# Mutating a minibinder against a PTS EIIA type-4 domain-containing protein

The target was a PTS EIIA type-4 domain-containing protein from Lactobacillales.

Target sequence: MDRTIIVLCHGFWGQSLVNDFQEFFGSSCEIKVFPLGKDTSKEKYEKDVLSYAKNKPQSILVCDLFGSTTFQVALKIALDSKIPAFMNLSLGLLMSIADILEEEKSFEESIDTLELNESLCRNNIVRLYHEFKNGGDTNGRIDTNKN

Starting binder sequence: SEEELERLRREVFEKLGRMQYGDDDEAVERAVQQMLQRDARSPSGYGYKDQTIEELQEFLDEL

In silico complex, binder last:
């Protein structure tokens, strides 16, 4: 199975998490970590992640923290390249994604399963983004005076 | 200007809060205040305080 989880994480704890995940639980998915260093350019980081992702047609993104630099990069890549993306990396999130990617079905079917999974909806960047855009214009309510 | 930077950062955080909490105004406002505080105190993890007007506007347009 040629499926890849691409992890975007500040510093090095994400690599330790992935190493221990593989050591204690195992997965047939390739898991590639891109650590974001304190001095790493956001633009270079984005380019490196995108370049790797383009060589992995059956990949998804997982970033460590909503709103952070890795989230900003993950959102942009996910929207530009139509790659699924999840946020708030944890051992539980990684396990849930790996379980679905390891099921005996096509990558497209696995992505559909991920997108429809209600227990993952609060972690699913692209789903939340589309619900936000489809929920209407958050700027369109002007009938209430607020300071 | 610093006023314009602050306005853009708040707009970004308002949209992120809406993405996370939808129509829950109270939760959105809490999220905005949390993100403002996290960004301000973080040396490098969020980076909005270090972005230019152009960079903030580009991200805001994406949202």
């Amino acid at each position: 199975m040629d499926r890849t989880i691409i992890v975007l994480c500040h510093g090095f704890w994400g690599q330790s998490l992935v190493n221990d995940f593989q050591e204690f639980f195992g997965s047939s998915c390739e898991i590639k970590v891109f650590p974001l260093g304190k001095d790493t350019s956001k633009e270079k980081y984005e380019k490196d992640v995108l370049s790797y992702a383009k060589n992995k047609p059956q990949s998804i993104l997982v970033c460590d923290l909503f709103g952070s630099t890795t989230f900003q990069v993950a959102l942009k890549i996910a929207l530009d390249s139509k790659i699924p993306a999840f946020m708030n990396l944890s051992l539980g999130l990684l396990m849930s994604i790996a379980d679905i990617l390891e099921e005996e079905k096509s990558f497209e079917e696995s992505i559909d399963t991920l997108e429809l999974n209600e227990s993952l909806c609060r972690n699913n960047i692209v789903r939340l983004y589309h619900e936000f855009k489809n929920g209407g214009d958050t700027n369109g309510r002007i009938d209430t005076n607020k300071n | 200007s610093e006023e314009e930077l602050e306005r853009l950062r708040r707009e970004v955080f308002e949209k992120l809060g809406r993405m996370q909490y939808g129509d829950d105004d109270e939760a959105v406002e809490r999220a905005v205040q949390q993100m403002l505080q996290r960004d301000a105190r973080s040396p490098s993890g969020y980076g909005y305080k270090d972005q230019t007007i152009e960079e903030l506007q580009e991200f805001l347009d994406e949202l």

All structures and outcomes here were computed, and none was tested by experiment.

## 1. Binder position 53

The mutation p.Ile53Ala left computed binding about level and was not kept. Neither side chain at this position in the binder's third helix made steady contact with the target, which probably explains the tolerance.

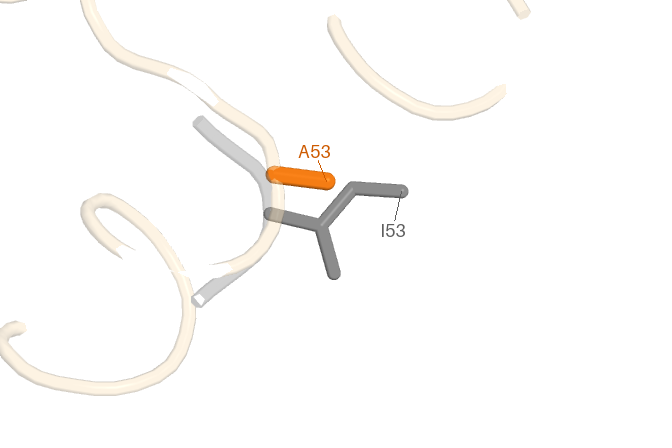
The site of p.Ile53Ala, with the old side chain gray and the new one orange; target residues, blue in close-ups, are too distant to appear here. Throughout, dashed lines are the polar contacts of just the one model drawn; the description keeps to bonds found in a majority of the models.

## 2. Binder positions 37, 43 and 47

Together, p.Gln37Glu, p.Pro43Asp and p.Gly47Leu had essentially no predicted effect and were set aside. In the binder's loop, Asp43 gained a salt bridge to target Lys38 and Leu47 a backbone hydrogen bond to target Thr69, while Glu37 stayed off the interface. The binder also shifted and lost packing on target Phe71 and Tyr129, perhaps cancelling the gains.

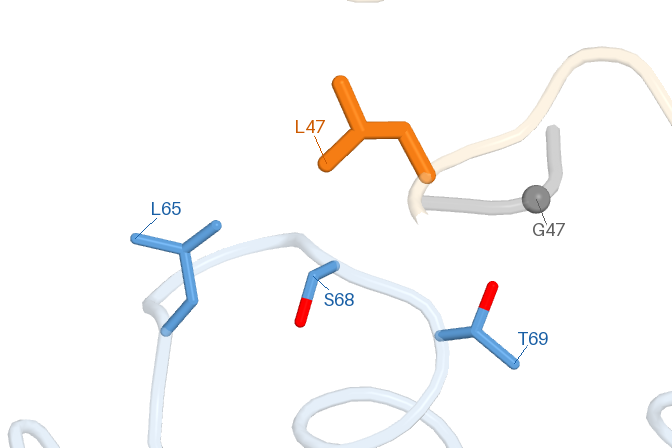
The p.Gly47Leu site beside target Leu65, Ser68 and Thr69, with the old binder laid onto the new pose.

## 3. Binder positions 16, 62 and 63

The mutant carrying p.Leu16Ala, p.Glu62Asp and p.Leu63Phe was strongly disfavored by the calculation. Ala16 still touched target Phe66 and Phe71, and Phe63 added packing on target Leu75, Tyr129 and Phe132. Asp62 formed a salt bridge with target Lys76 but gave up glutamate's packing. The binder moved, and the blame could not be assigned to one mutation.

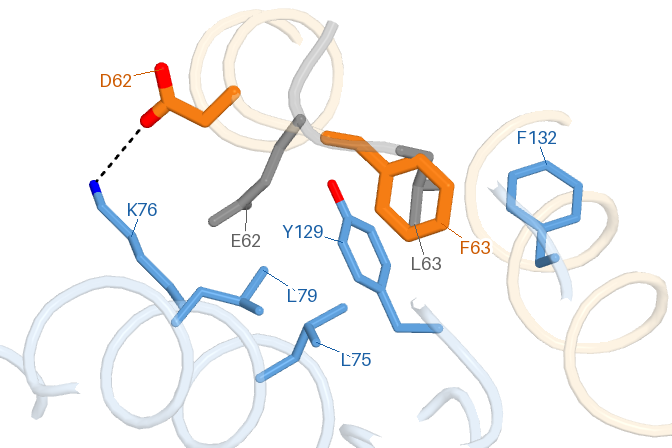
The p.Leu63Phe and p.Glu62Asp sites with target Leu75, Lys76, Leu79, Tyr129 and Phe132.

## 4. Binder positions 25, 51 and 63

With p.Asp25Glu, p.Gln51His and p.Leu63Val, computed binding fell sharply. His51 hydrogen-bonded to target Thr69, whereas glutamine had reached target Gln72. Val63 packed on target Leu75 and Tyr129, and Glu25 had no steady partner. The pose shifted and binder Gly45 lost its backbone bonds to target His10 and Thr69, so the new contacts may have come at the loop's expense.

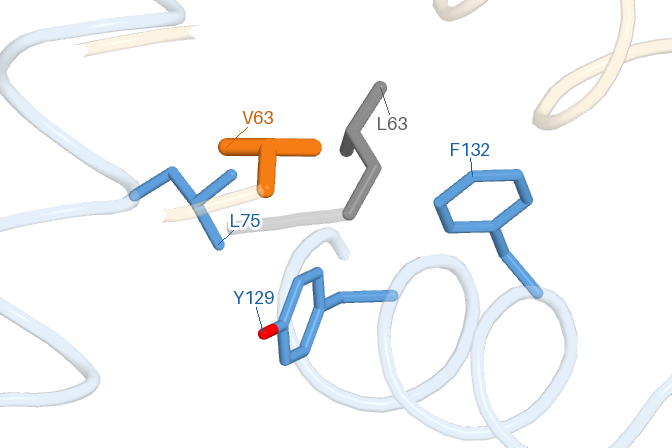
The p.Leu63Val site with target Leu75, Tyr129 and Phe132.

## 5. Binder position 16

On its own, p.Leu16Phe was expected to hurt greatly. Leucine in the binder's first helix had rested against target Phe66 and Phe71, but the mutant could not be placed reliably. A rigid ring may have been too bulky for this hydrophobic spot.

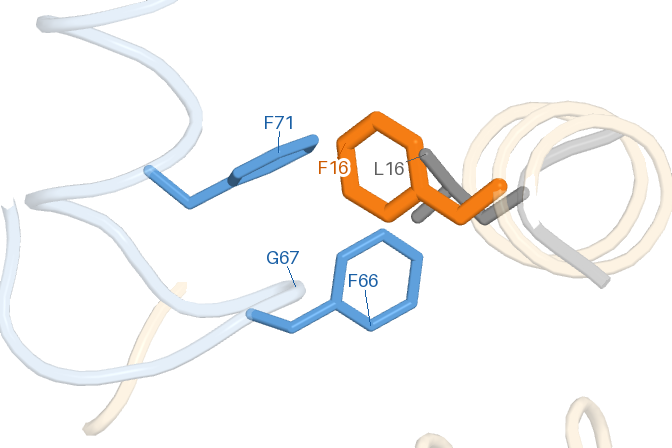
The p.Leu16Phe site with target Phe66, Gly67 and Phe71.

## 6. Binder positions 15, 16 and 18

The predicted effect of p.Lys15Phe, p.Leu16Gly and p.Arg18Gln was strongly negative. Phe15 spread across target Phe71, Leu75, Tyr129 and Phe132, but Gly16 and Gln18 only grazed the surface where their predecessors had packed, and the binder shifted. Glycine both removes a side chain and tends to destabilize helices, which may have outweighed the added ring.

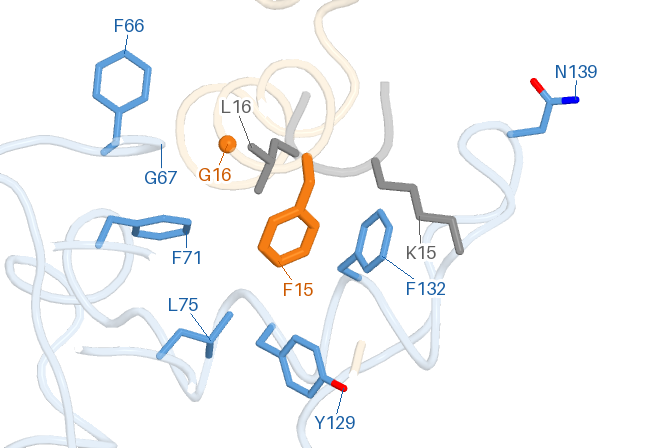
The p.Lys15Phe and p.Leu16Gly sites with target Phe66, Phe71, Leu75, Tyr129 and Phe132.

## 7. Binder position 59

The mutation p.Phe59Leu sent computed binding far down. From the binder's third helix, phenylalanine had packed against target Gln72 and Leu75, whereas leucine scarcely reached Gln72. Hydrophobic character alone was apparently insufficient without the ring's reach and broad face.

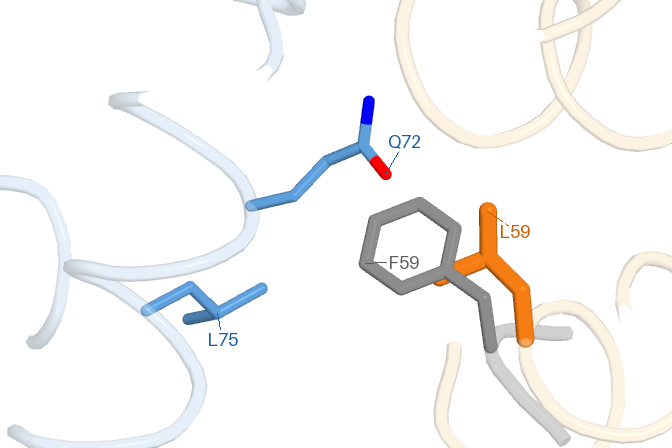
The p.Phe59Leu site with target Gln72 and Leu75.

## 8. Binder position 62

The calculation disfavored p.Glu62Ser. Serine kept the backbone hydrogen bond to target Tyr129 but lost glutamate's packing on target Lys76 and Leu79, and the pose changed. That packing seemed to be worth more than relief from the nearby like charge of target Asp80.

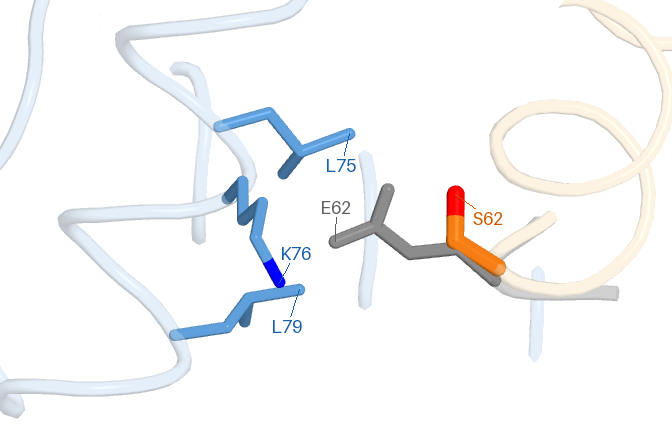
The p.Glu62Ser site with target Leu75, Lys76 and Leu79.

## 9. Binder positions 16, 48 and 51

Combining p.Leu16Trp, p.Tyr48Trp and p.Gln51His was expected to hurt badly. No trustworthy pose emerged. Binder Tyr48 had hydrogen-bonded to target Gly67 and Gln72, and binder Gln51 to the same glutamine. Disturbing these bonds or crowding position 16 could each have contributed.

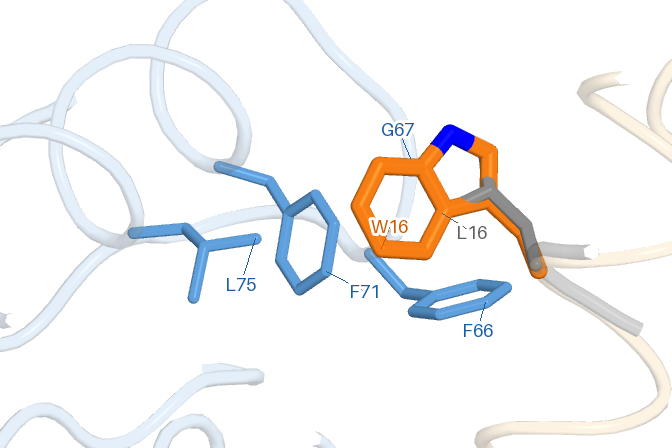
The p.Leu16Trp site with target Phe66, Gly67, Phe71 and Leu75.

## 10. Binder positions 19, 20 and 59

For p.Met19Ile, p.Gln20Phe and p.Phe59His, the predicted effect was large and negative. The binder's placement became uncertain. Its flexible Met19 had lain against target Leu128, Tyr129 and Phe132, and its Gln20 against target Phe66. Branched isoleucine might have fitted poorly, but the changes at 20 and 59 were also plausible causes.

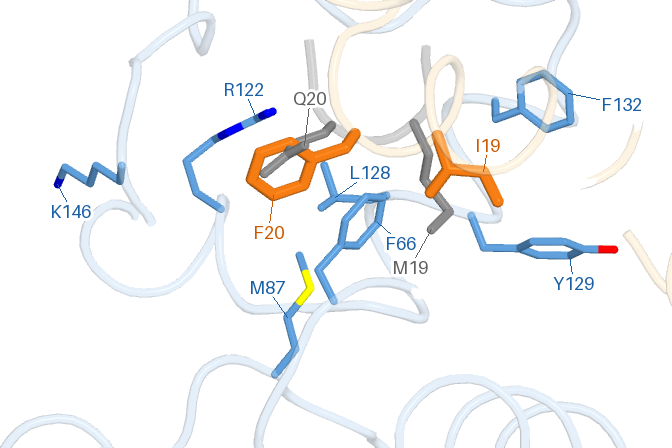
The p.Met19Ile and p.Gln20Phe sites with target Phe66, Leu128, Tyr129 and Phe132.

## 11. Binder positions 12, 41 and 47

The mutant with p.Val12Ile, p.Arg41Ala and p.Gly47Leu was favored by the calculation and became the best design so far. Positions 12 and 41 made no steady target contact before or after. Leu47 packed on target Gln72, where glycine had merely brushed target Thr69.

The pose shifted, costing binder Gly45 its backbone bonds but bringing binder Tyr46 onto target Phe66 and binder Tyr48 onto target Leu36. Leu47 had also appeared in the neutral mutant 2, so any benefit probably depended on the accompanying mutations.

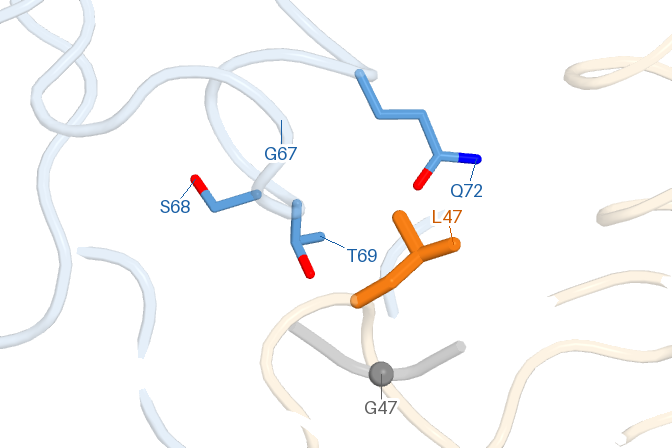
The p.Gly47Leu site with target Gly67, Ser68, Thr69 and Gln72.

## 12. Binder position 59

Introducing p.Phe59Met into the new best design lowered computed binding steeply. The ring had been packing on target Phe71 and Gln72, and methionine retained only Gln72. A salt bridge from binder Glu55 to target Lys42 also disappeared. Like leucine, methionine seemed a poor stand-in for a flat aromatic surface.

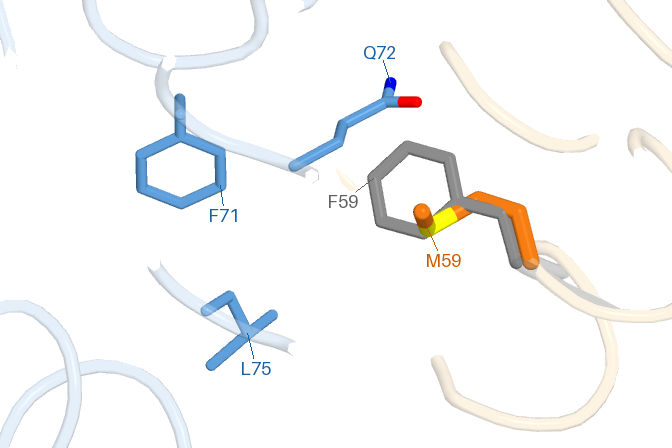
The p.Phe59Met site with target Phe71, Gln72 and Leu75.

## 13. Binder position 51

The mutation p.Gln51Leu was heavily disfavored by the calculation. In the binder's loop, glutamine had packed on target Lys42 and hydrogen-bonded to target Gln72. Leucine, lacking a polar tip, held neither, and the binder moved, losing packing on target Phe66 and Gly67. The amide probably helped position the loop.

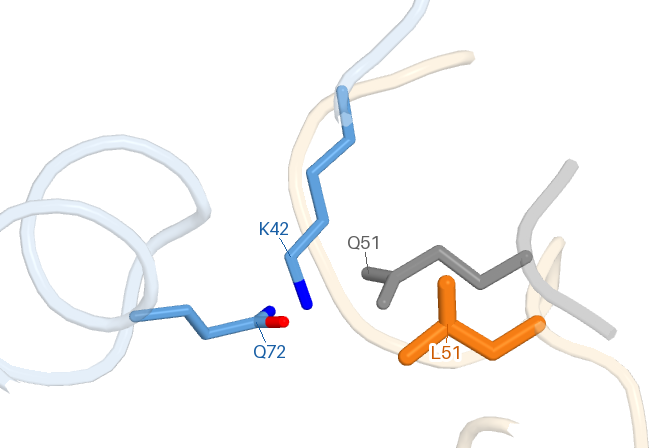
The p.Gln51Leu site with target Lys42 and Gln72.

## 14. Binder positions 11, 16 and 48

Together, p.Glu11Tyr, p.Leu16Ser and p.Tyr48Leu were expected to hurt severely. The mutant had no dependable pose. Binder Glu11 had been off the interface, but serine put a small polar group at the hydrophobic position 16. Leu48 could not reproduce tyrosine's side-chain hydrogen bond to the backbone of target Gly37. Either loss might have mattered.

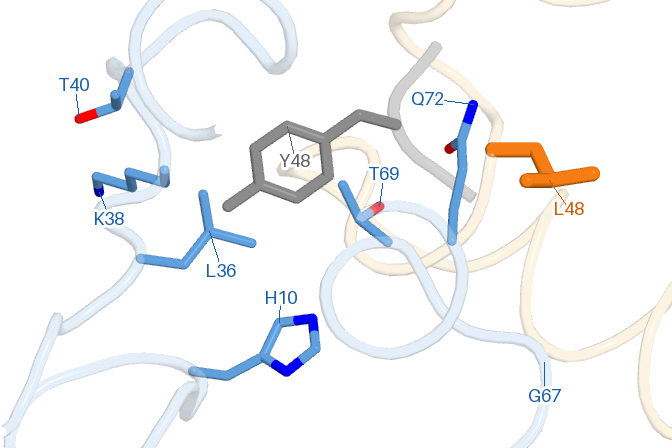
The p.Tyr48Leu site near target Leu36, Lys38 and Thr69, with the mutant laid onto the earlier design's pose.

## 15. Binder position 35

With p.Met35Phe, computed binding went up, making this the best design so far. Methionine in the binder's second helix had made no steady target contact, whereas phenylalanine packed on target Phe66. Binder Tyr46 stopped packing on that ring and gained a backbone hydrogen bond to target Thr69. The new aromatic pairing was the likely source of the gain.

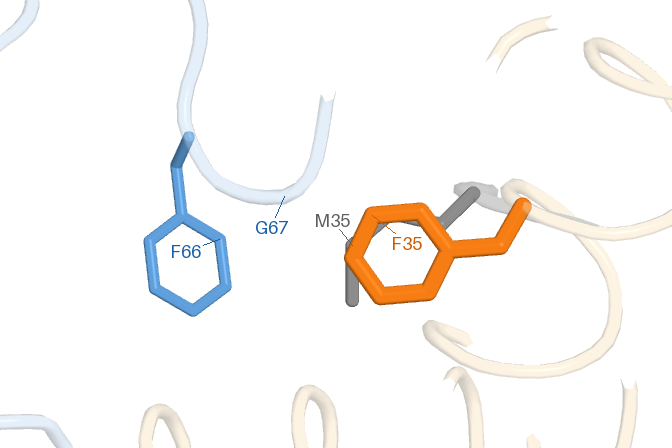
The p.Met35Phe site with target Phe66 and Gly67.

## 16. Binder positions 18, 58 and 63

The predicted effect of p.Arg18Lys, p.Glu58Asp and p.Leu63Val was negative. Lys18, like the arginine, only skimmed target Phe132. The shorter Asp58 lost the salt bridge to target Lys76, and Val63 lost the backbone hydrogen bond to target Lys133. Both losses could have loosened the binder's C-terminal end.

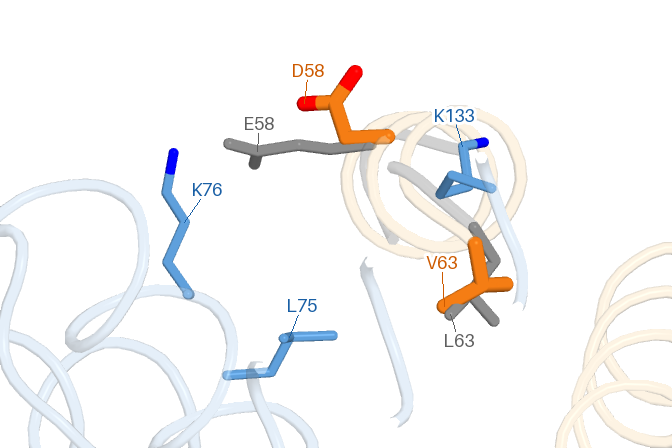
The p.Leu63Val and p.Glu58Asp sites with target Leu75, Lys76 and Lys133.

## 17. Binder positions 5, 43 and 49

The combination of p.Leu5Glu, p.Pro43Asp and p.Lys49Arg was expected to help and became the best design so far. None of these positions held a steady target contact before or after. Elsewhere, binder Glu62 gained packing and a hydrogen bond with target Tyr129, while binder Glu58 lost its salt bridge. The contacts did not explain how these mutations helped.

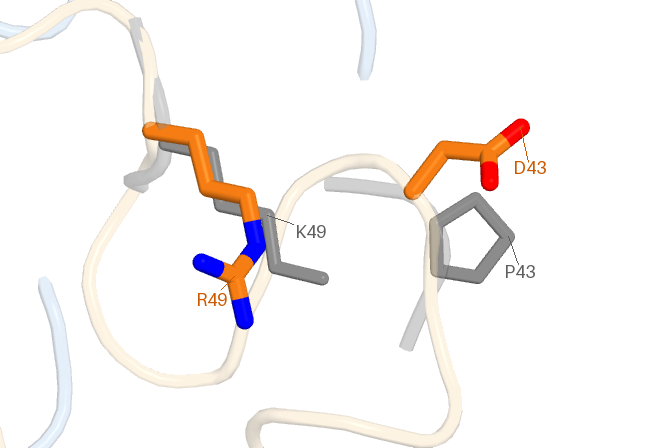
The p.Pro43Asp and p.Lys49Arg sites, with no target residue close enough to be drawn.

## 18. Binder position 55

Computed binding dropped markedly with p.Glu55Ala. Glutamate in the binder's third helix had sat near the like charge of target Glu43, so removing it might have looked useful. Yet alanine hardly touched target Gln72, and binder Tyr48 lost packing on target Gly37 and Lys38. Glu55 may have supported the loop indirectly.

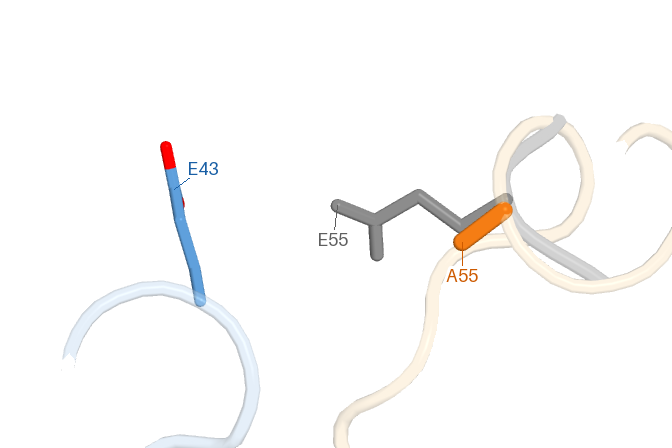
The p.Glu55Ala site with target Glu43.

## 19. Binder positions 47, 50 and 62

The mutant bearing p.Leu47Glu, p.Asp50Asn and p.Glu62Leu was strongly disfavored by the calculation. Glu47 exchanged packing on target Ser68 and Gln72 for hydrogen bonds to target His10 and Thr69. Asn50 lost aspartate's hold on target Ser41 and the backbone of target Lys42. Leu62 packed on target Leu75, Lys76 and Leu79 but lacked the side-chain bond to target Tyr129. The pose shifted, and the new contacts apparently did not repay the losses.

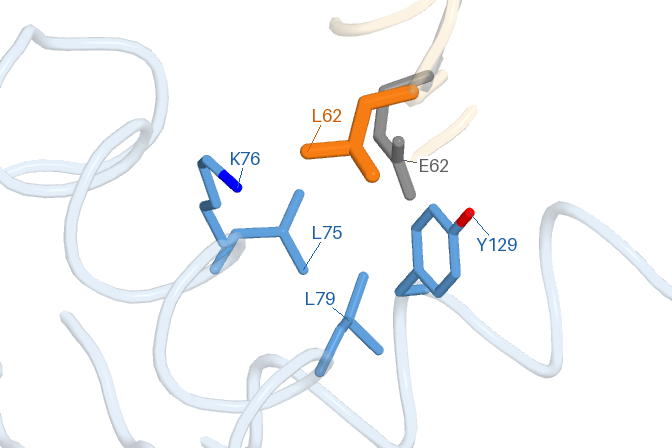
The p.Glu62Leu site with target Leu75, Lys76, Leu79 and Tyr129.

## The best design and what the target favored

Mutant 17 was the best overall, with a confidently modelled interface and predicted binding far above the start. It carried p.Leu5Glu, p.Val12Ile, p.Met35Phe, p.Arg41Ala, p.Pro43Asp, p.Gly47Leu and p.Lys49Arg.

Final binder sequence: SEEEEERLRREIFEKLGRMQYGDDDEAVERAVQQFLQRDAASDSGYLYRDQTIEELQEFLDEL

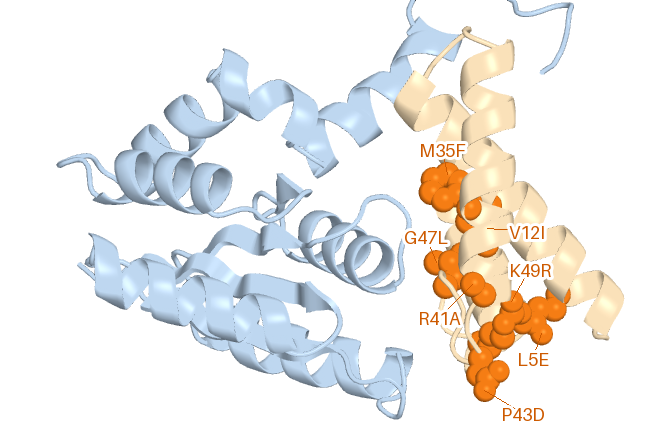
The final complex, with the target pale blue, the binder pale orange and side chains that differ from the start as orange spheres.

The predictions favored hydrophobic cover for target Phe66, supplied by binder Leu16, Met19 and Phe35, with Met19 also reaching target Leu128, Tyr129 and Phe132. In the binder's loop, they favored retaining Tyr46, Leu47 and Tyr48 against the target's Leu36–Lys38 and Phe66–Gln72 stretches, alongside the hydrogen-bonding side chains of Asp50 and Gln51. In its third helix, they favored phenylalanine at 59 against target Gln72, and glutamate at 55 and 62.

The clearest changes to avoid, each disfavored by the calculation on its own, were a bulky ring at binder position 16, a nonaromatic residue at 59, a hydrophobic replacement for Gln51, and cutting back Glu55 or Glu62, even where that removed a like charge near the target.